# Side-chain chemistry of a minibinder for the exodeoxyribonuclease 7 small subunit

Covering a helical surface that mixes nonpolar side chains with glutamates poses a chemical problem: burying hydrocarbon is favourable, but stripping water from a charge is costly. The small subunit of exodeoxyribonuclease 7 from *Latilactobacillus sakei* subsp. *sakei* presents such a site, which a 72-residue minibinder meets mainly with its first and third helices. All structures and effects on binding described here are computed rather than measured.

Target sequence: MAEKKLTFEENLAQLEVIVNELETGDVPLEKAMTAFQEGVKLSQTLEETLSQAEKTMAKVMADNGEEVPLDAEEQQ

Starting binder: SKDEFVATVDEAIDTIENYPDASDEIKESKKAHKKLVRDLKEIVKGSDDDEVWPQAMAKVLKALKKVIKLYQ

A model of the two together, with the target as the first chain:
Amino acid sequence: MAEKKLTFEENLAQLEVIVNELETGDVPLEKAMTAFQEGVKLSQTLEETLSQAEKTMAKVMADNGEEVPLDAEEQQ
Amino acid sequence: SKDEFVATVDEAIDTIENYPDASDEIKESKKAHKKLVRDLKEIVKGSDDDEVWPQAMAKVLKALKKVIKLYQ
């Protein structure tokens, strides 16, 4: 089943397409602005994917027996 | 318009800031590419030439892409 395996790599590929369009296309400024805004939005989506992956990794490290050195509250 | 460009570039800078600092190399790349993007913003602000805009837009997106590729 084709699930969304394409969130990071597909979004990166789309960003590359937009870059190429801006470099080589003879596009009207208004369309170039739209494409630019889409490119920045794609990079925000890529950032969210990376940040979620980092949060998952940090949780794994915390669960891997790293103890809170203070008598801070227990977290479930 | 220049206001839209500047706002979008500011979003790009903020996006670079938000990428995880997974290594010292990534931190240095984020710093360098934020500076590049700010310099591109100033170039467009100082120019009324419509031909400058798509080139600057492409370079901003390339900077974002270069940081992202360090995670691959």
């Amino acid at each position: 089943m084709a699930e969304k395996k394409l969130t990071f790599e597909e979004n990166l590929a789309q960003l590359e397409v937009i870059v190429n369009e801006l470099e080589t296309g003879d596009v009207p400024l208004e369309k170039a602005m739209t494409a630019f805004q889409e490119g920045v939005k794609l990079s925000q989506t890529l950032e969210e994917t990376l940040s979620q992956a980092e949060k998952t990794m940090a949780k794994v490290m915390a669960d891997n027996g790293e103890e809170v050195p203070l008598d801070a509250e227990e977290q479930q | 318009s220049k206001d839209e460009f500047v706002a979008t570039v500011d979003e790009a800078i903020d996006t670079i800031e938000n990428y995880p600092d997974a290594s010292d190399e990534i931190k240095e790349s984020k710093k360098a590419h934020k500076k590049l993007v700010r310099d591109l913003k100033e170039i467009v602000k100082g120019s009324d030439d419509d031909e400058v805009w798509p080139q600057a837009m492409a370079k901003v997106l390339k900077a974002l892409k270069k940081v992202i590729k360090l995670y691959q």

Every substitution is in the binder, and each mutant is built on, and compared with, the best design so far.

## 1. Positions 9 and 71

Per the model, valine 9 to glutamate with tyrosine 71 to arginine probably impairs recognition of the target, so neither is kept. In helix 3, Arg71 preserves the contact with target Leu50, adding a hydrogen bond to Ser51 and a salt bridge to Glu54. In helix 1, however, Glu9 puts a charge against target Phe36, a cost that may outweigh those gains.

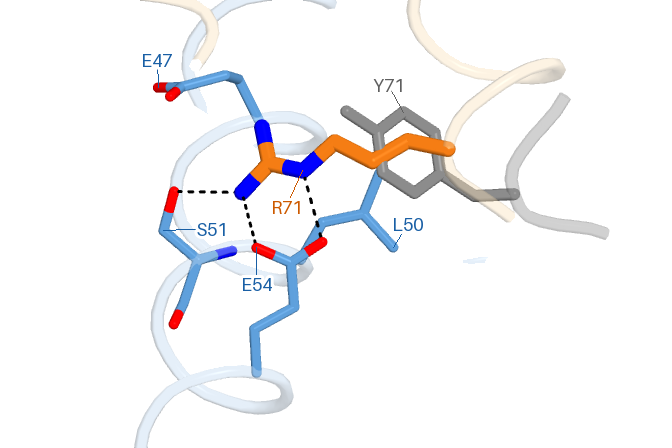
Tyrosine 71 to arginine near target Leu50, Ser51 and Glu54, with the old side chain gray, the new one orange and target residues blue. Here and below, any dashes link polar atoms that lie close in one sampled model; the text goes by what most predictions agree on, which may be fewer bonds.

## 2. Positions 61 and 68

For leucine 61 to asparagine with isoleucine 68 to leucine, the finding is that predicted binding deteriorates sharply, and both are discarded. Leu61, in helix 3, normally lies among target Leu15, Val19 and Phe36, while Ile68 meets target Phe8, Ser43 and Leu46. The mutant cannot be placed reliably, but a polar amide plausibly suits the oily surroundings of position 61 poorly.

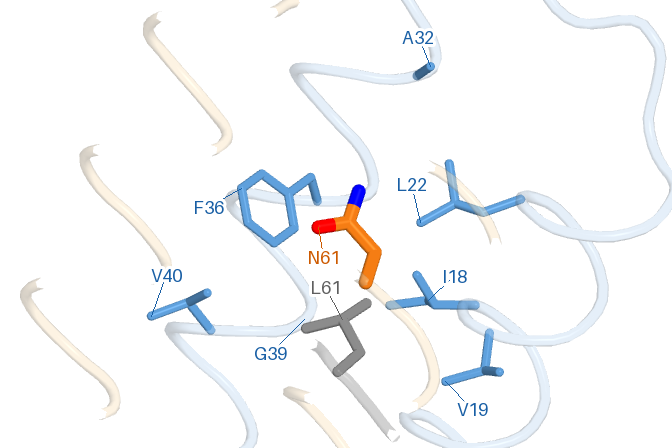
Leucine 61 to asparagine, overlaid on the earlier pose, near target Val19, Phe36 and Val40.

## 3. Positions 8, 18 and 57

With threonine 8 to phenylalanine, asparagine 18 to tyrosine and methionine 57 to tyrosine, modelled affinity appears far lower, so the starting design stands. There, Thr8 touches target Phe36, Gln37 and Val40, Asn18 touches target Glu47, and Met57 nestles among target Leu22, Ala32, Met33 and Phe36. Aromatic rings may overcrowd these sites, although no trustworthy arrangement emerges to confirm this.

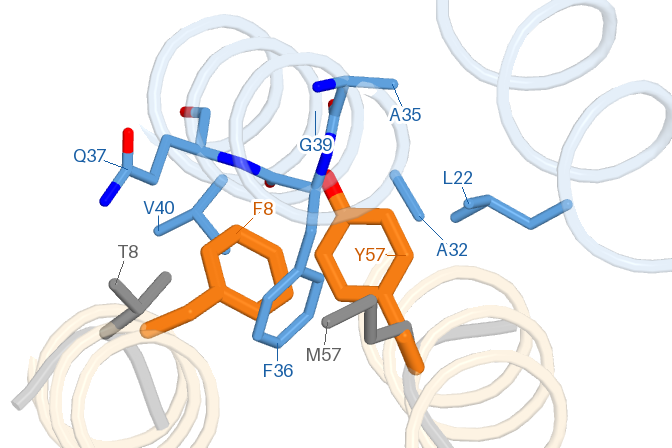
Methionine 57 to tyrosine and threonine 8 to phenylalanine, overlaid on the earlier pose, near target Ala32, Phe36 and Val40.

## 4. Position 62

Between the best design so far and the lysine 62 to isoleucine mutant, neither is predicted to bind appreciably better, and lysine stays. Isoleucine keeps this helix 3 position against target Val19 but loses the salt bridge to Glu23. That ion pair may contribute little, as is common where water competes.

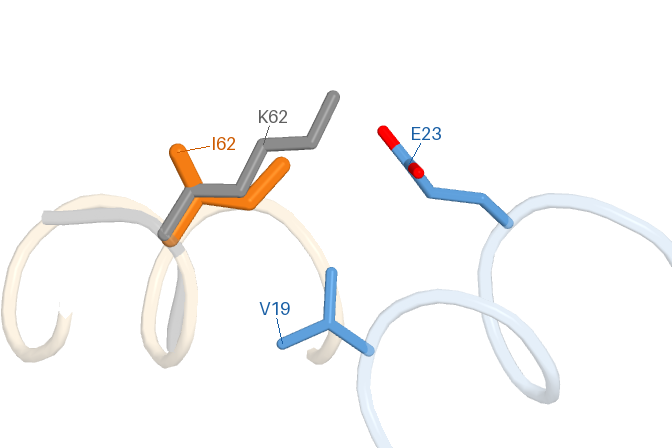
Lysine 62 to isoleucine beside target Val19 and Glu23.

## 5. Positions 4, 15 and 57

Assessed for binding, the mutant combining glutamate 4 to phenylalanine, threonine 15 to glutamate and methionine 57 to tryptophan is predicted to hold the target far less strongly, and is dropped. Its geometry is uncertain, leaving the old contacts as the only guide. Tryptophan may not fit methionine's space beside target Ala32 and Phe36, and Glu15 could repel target Glu47. Position 4 previously touched target Met33.

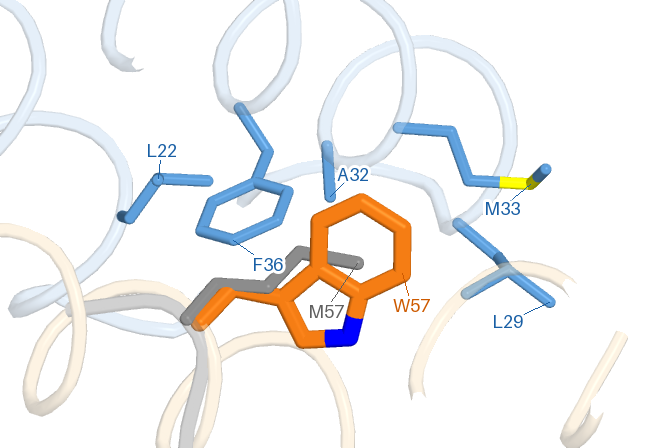
Methionine 57 to tryptophan among target Leu22, Ala32, Met33 and Phe36.

## 6. Positions 9, 54 and 58

According to the model, valine 9 to isoleucine, proline 54 to lysine and alanine 58 to isoleucine together probably enhance recognition, and all are carried forward. Where proline only grazes target Leu22, Lys54 hydrogen-bonds to the backbone of target Val27 and lies against Leu29 and Ala32. Ile9 offers more hydrocarbon to target Phe36, as Ile58 does to target Leu22. Removing proline may also steady helix 3, but the contributions cannot be separated.

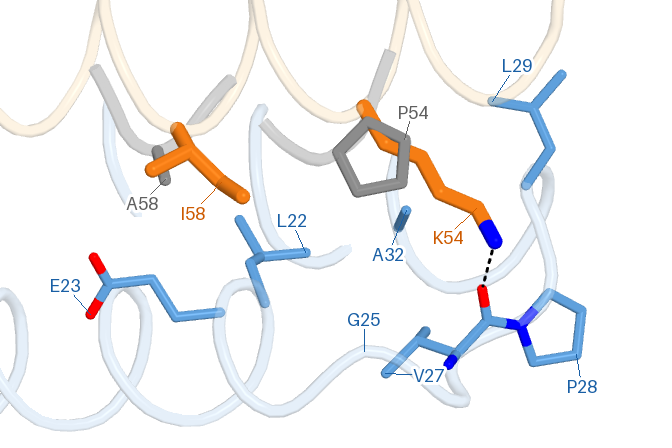
Proline 54 to lysine and alanine 58 to isoleucine near target Leu22, Val27 and Leu29.

## 7. Positions 5, 19 and 61

The result for phenylalanine 5 to isoleucine, tyrosine 19 to histidine and leucine 61 to tryptophan is that computed binding deteriorates greatly, and none is retained. Ile5 loses target Phe36. In the loop, His19 hydrogen-bonds to target Glu47 but gives up Leu46, Leu50 and the Ser43 backbone. Trp61 still reaches target Val19 and Phe36, though its bulk may strain the fit.

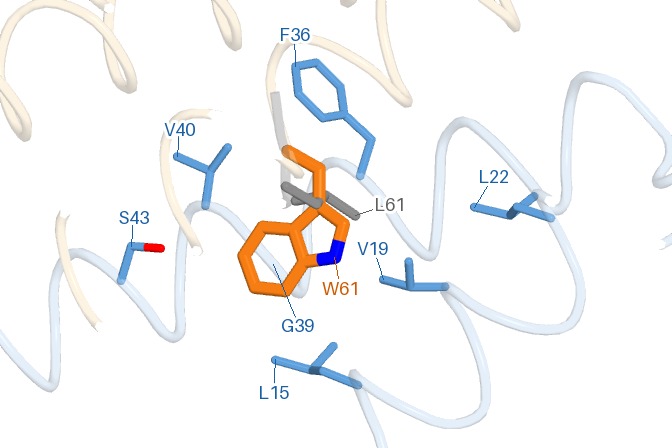
Leucine 61 to tryptophan among target Leu15, Val19, Phe36 and Gly39.

## 8. Position 4

With glutamate 4 to methionine, predicted affinity appears higher, and the substitution is kept. Glutamate, early in helix 1, hydrogen-bonds to target Gln37, whereas methionine hardly reaches it. The contacts do not explain the gain.

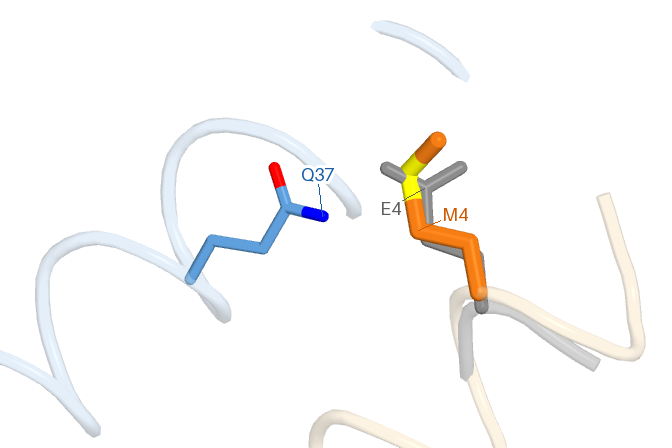
Glutamate 4 to methionine beside target Gln37.

## 9. Position 11

Of the glutamate 11 to glutamine mutant and the best design so far, neither is the clearly better binder in the model, so glutamate remains. The hydrogen bond from helix 1 to target Gln44 disappears, and Gln11 only skims target Val40 and Gln44. The bond seems dispensable.

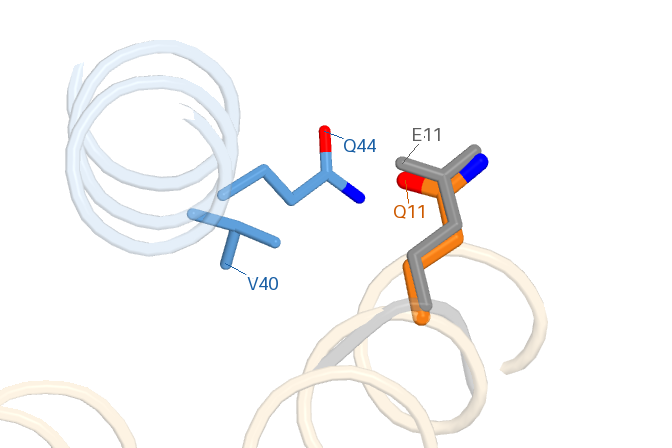
Glutamate 11 to glutamine near target Val40 and Gln44.

## 10. Position 72

When glutamine 72 to methionine is assessed, the mutant is expected to bind less strongly and is set aside. This terminal residue keeps its contact with target Leu12 and adds Phe8. The added nonpolar contact leaves the loss unexplained.

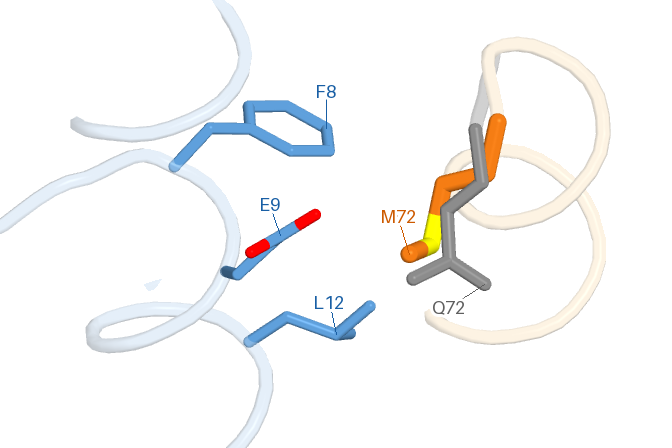
Glutamine 72 to methionine near target Phe8, Glu9 and Leu12.

## 11. Positions 20, 54 and 61

As for proline 20 to alanine, lysine 54 to glutamine and leucine 61 to valine, the mutant is predicted to bind more loosely and is not adopted. Gln54 preserves the hydrogen bond to the target's Val27 backbone. In the loop, Ala20 loses target Leu50 and scarcely reaches Glu54, while Val61 loses target Gly39. The two smaller side chains may leave the interface underfilled.

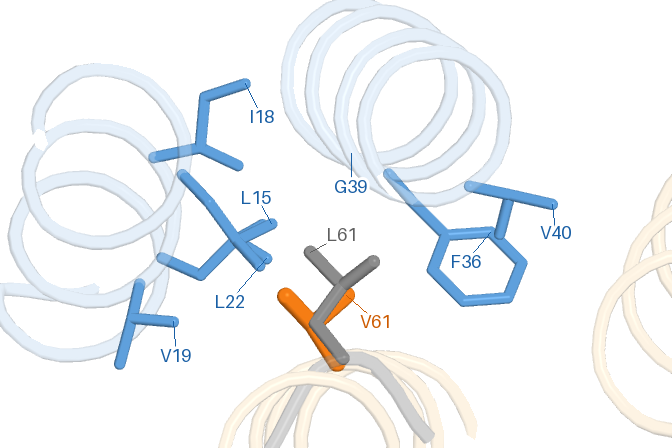
Leucine 61 to valine among target Leu15, Val19, Phe36 and Gly39.

## 12. Position 11

Per the model, glutamate 11 to leucine probably leaves recognition intact, and glutamate again stays. Like glutamine, leucine forfeits the hydrogen bond to target Gln44 and only brushes Val40. This position may be too peripheral to reward hydrocarbon.

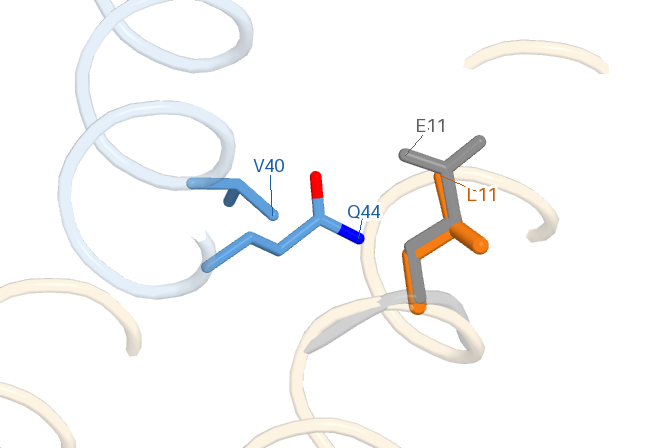
Glutamate 11 to leucine near target Val40 and Gln44.

## 13. Positions 19 and 65

For tyrosine 19 to methionine with lysine 65 to valine, the finding is that predicted binding improves, and both are carried forward. Met19 stays against target Glu47 but loses Leu50 and the hydrogen bond to the Ser43 backbone. Val65, in helix 3, keeps target Glu16 and adds Leu15, while binder Ile68 gains target Leu12. Better nonpolar packing along that helix may be responsible, although neither substitution is tested alone.

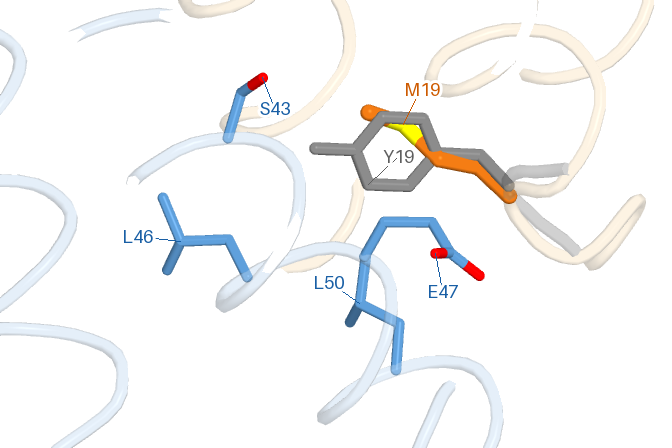
Tyrosine 19 to methionine near target Ser43, Glu47 and Leu50.

## 14. Position 62

With lysine 62 to threonine, computed affinity seems about the same, and lysine is retained. Threonine loses the salt bridge to target Glu23 and most of the contact with Val19. As with isoleucine, this suggests an undemanding position.

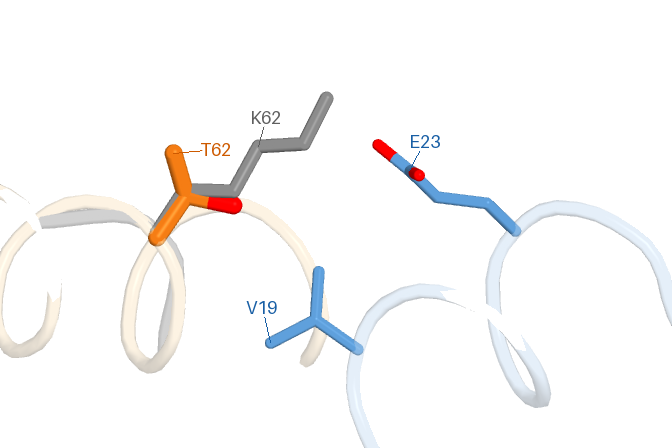
Lysine 62 to threonine beside target Val19 and Glu23.

## 15. Position 68

Between the isoleucine 68 to leucine mutant and the best design so far, the prediction favours neither, so isoleucine stays. Leucine loses target Phe8 but keeps Leu12, Ser43 and Leu46. This tolerance points to Asn61 as the likelier problem in mutant 2, though the background differs.

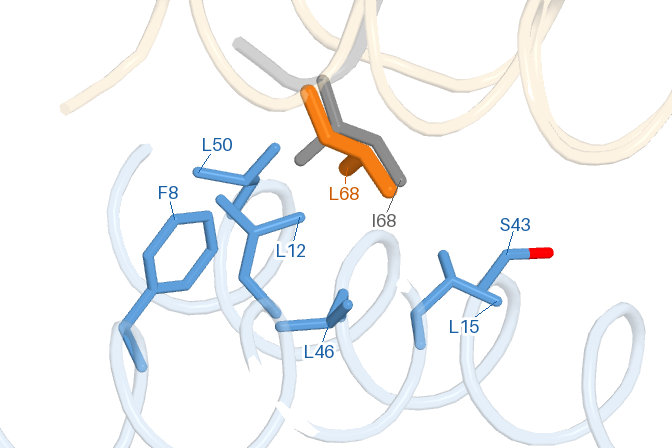
Isoleucine 68 to leucine near target Phe8, Leu12, Ser43 and Leu46.

## 16. Positions 5, 15 and 68

As for phenylalanine 5 to leucine, threonine 15 to isoleucine and isoleucine 68 to leucine, the mutant is predicted to bind much like the best design so far and is not adopted. Leu5 retains target Met33 and Phe36, Ile15 adds target Val40, and Leu68 loses target Ser43. Elsewhere, binder Ala12 and Trp53 lose target Val40 and Met33 respectively, so small gains and losses may cancel.

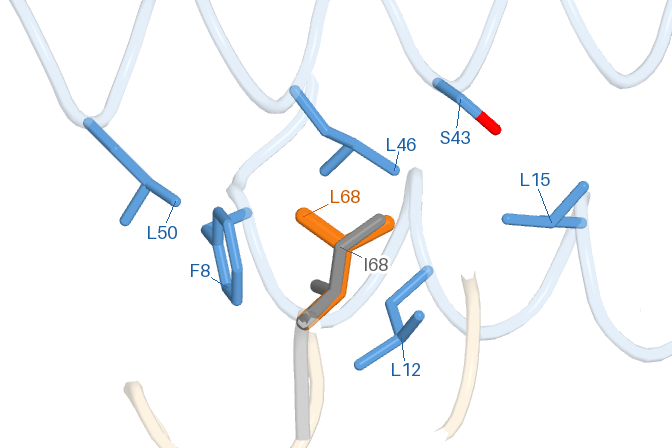
Isoleucine 68 to leucine among target Phe8, Leu12 and Leu46.

## What the predictions favour

The best design overall is mutant 13, predicted to bind far better than the start, from which it differs by Met4, Ile9, Met19, Lys54, Ile58 and Val65.

Final binder: SKDMFVATIDEAIDTIENMPDASDEIKESKKAHKKLVRDLKEIVKGSDDDEVWKQAMIKVLKALVKVIKLYQ

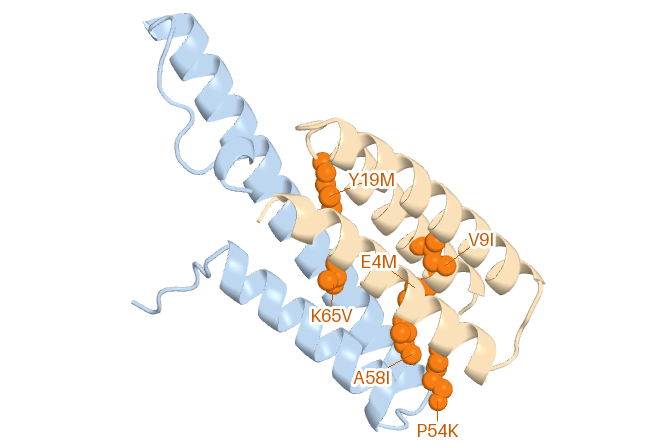
The final complex, with the target pale blue, the binder pale orange and side chains that differ from the start as orange spheres.

The predictions favour a largely aliphatic face over the target's nonpolar stripe. Binder Phe5, Thr8, Ile9, Met57 and Leu61 surround target Phe36, while Ile58, Val65 and Ile68 extend the cover to target Leu22, Leu15 and Leu12. Binder position 54 appears suited to a long hydrogen-bond donor that reaches the target's Val27 backbone. Methionine is preferred to glutamate at binder position 4, the only gain isolated to one substitution, and is accommodated at 19. Positions 11 and 62 tolerate losing their polar bonds, and 68 accepts leucine or isoleucine.

The predictions disfavour methionine at binder position 72. With less certainty, because these come in combinations, they also argue against charge at 9, aromatic rings at 57, and a polar, smaller or much larger replacement for Leu61.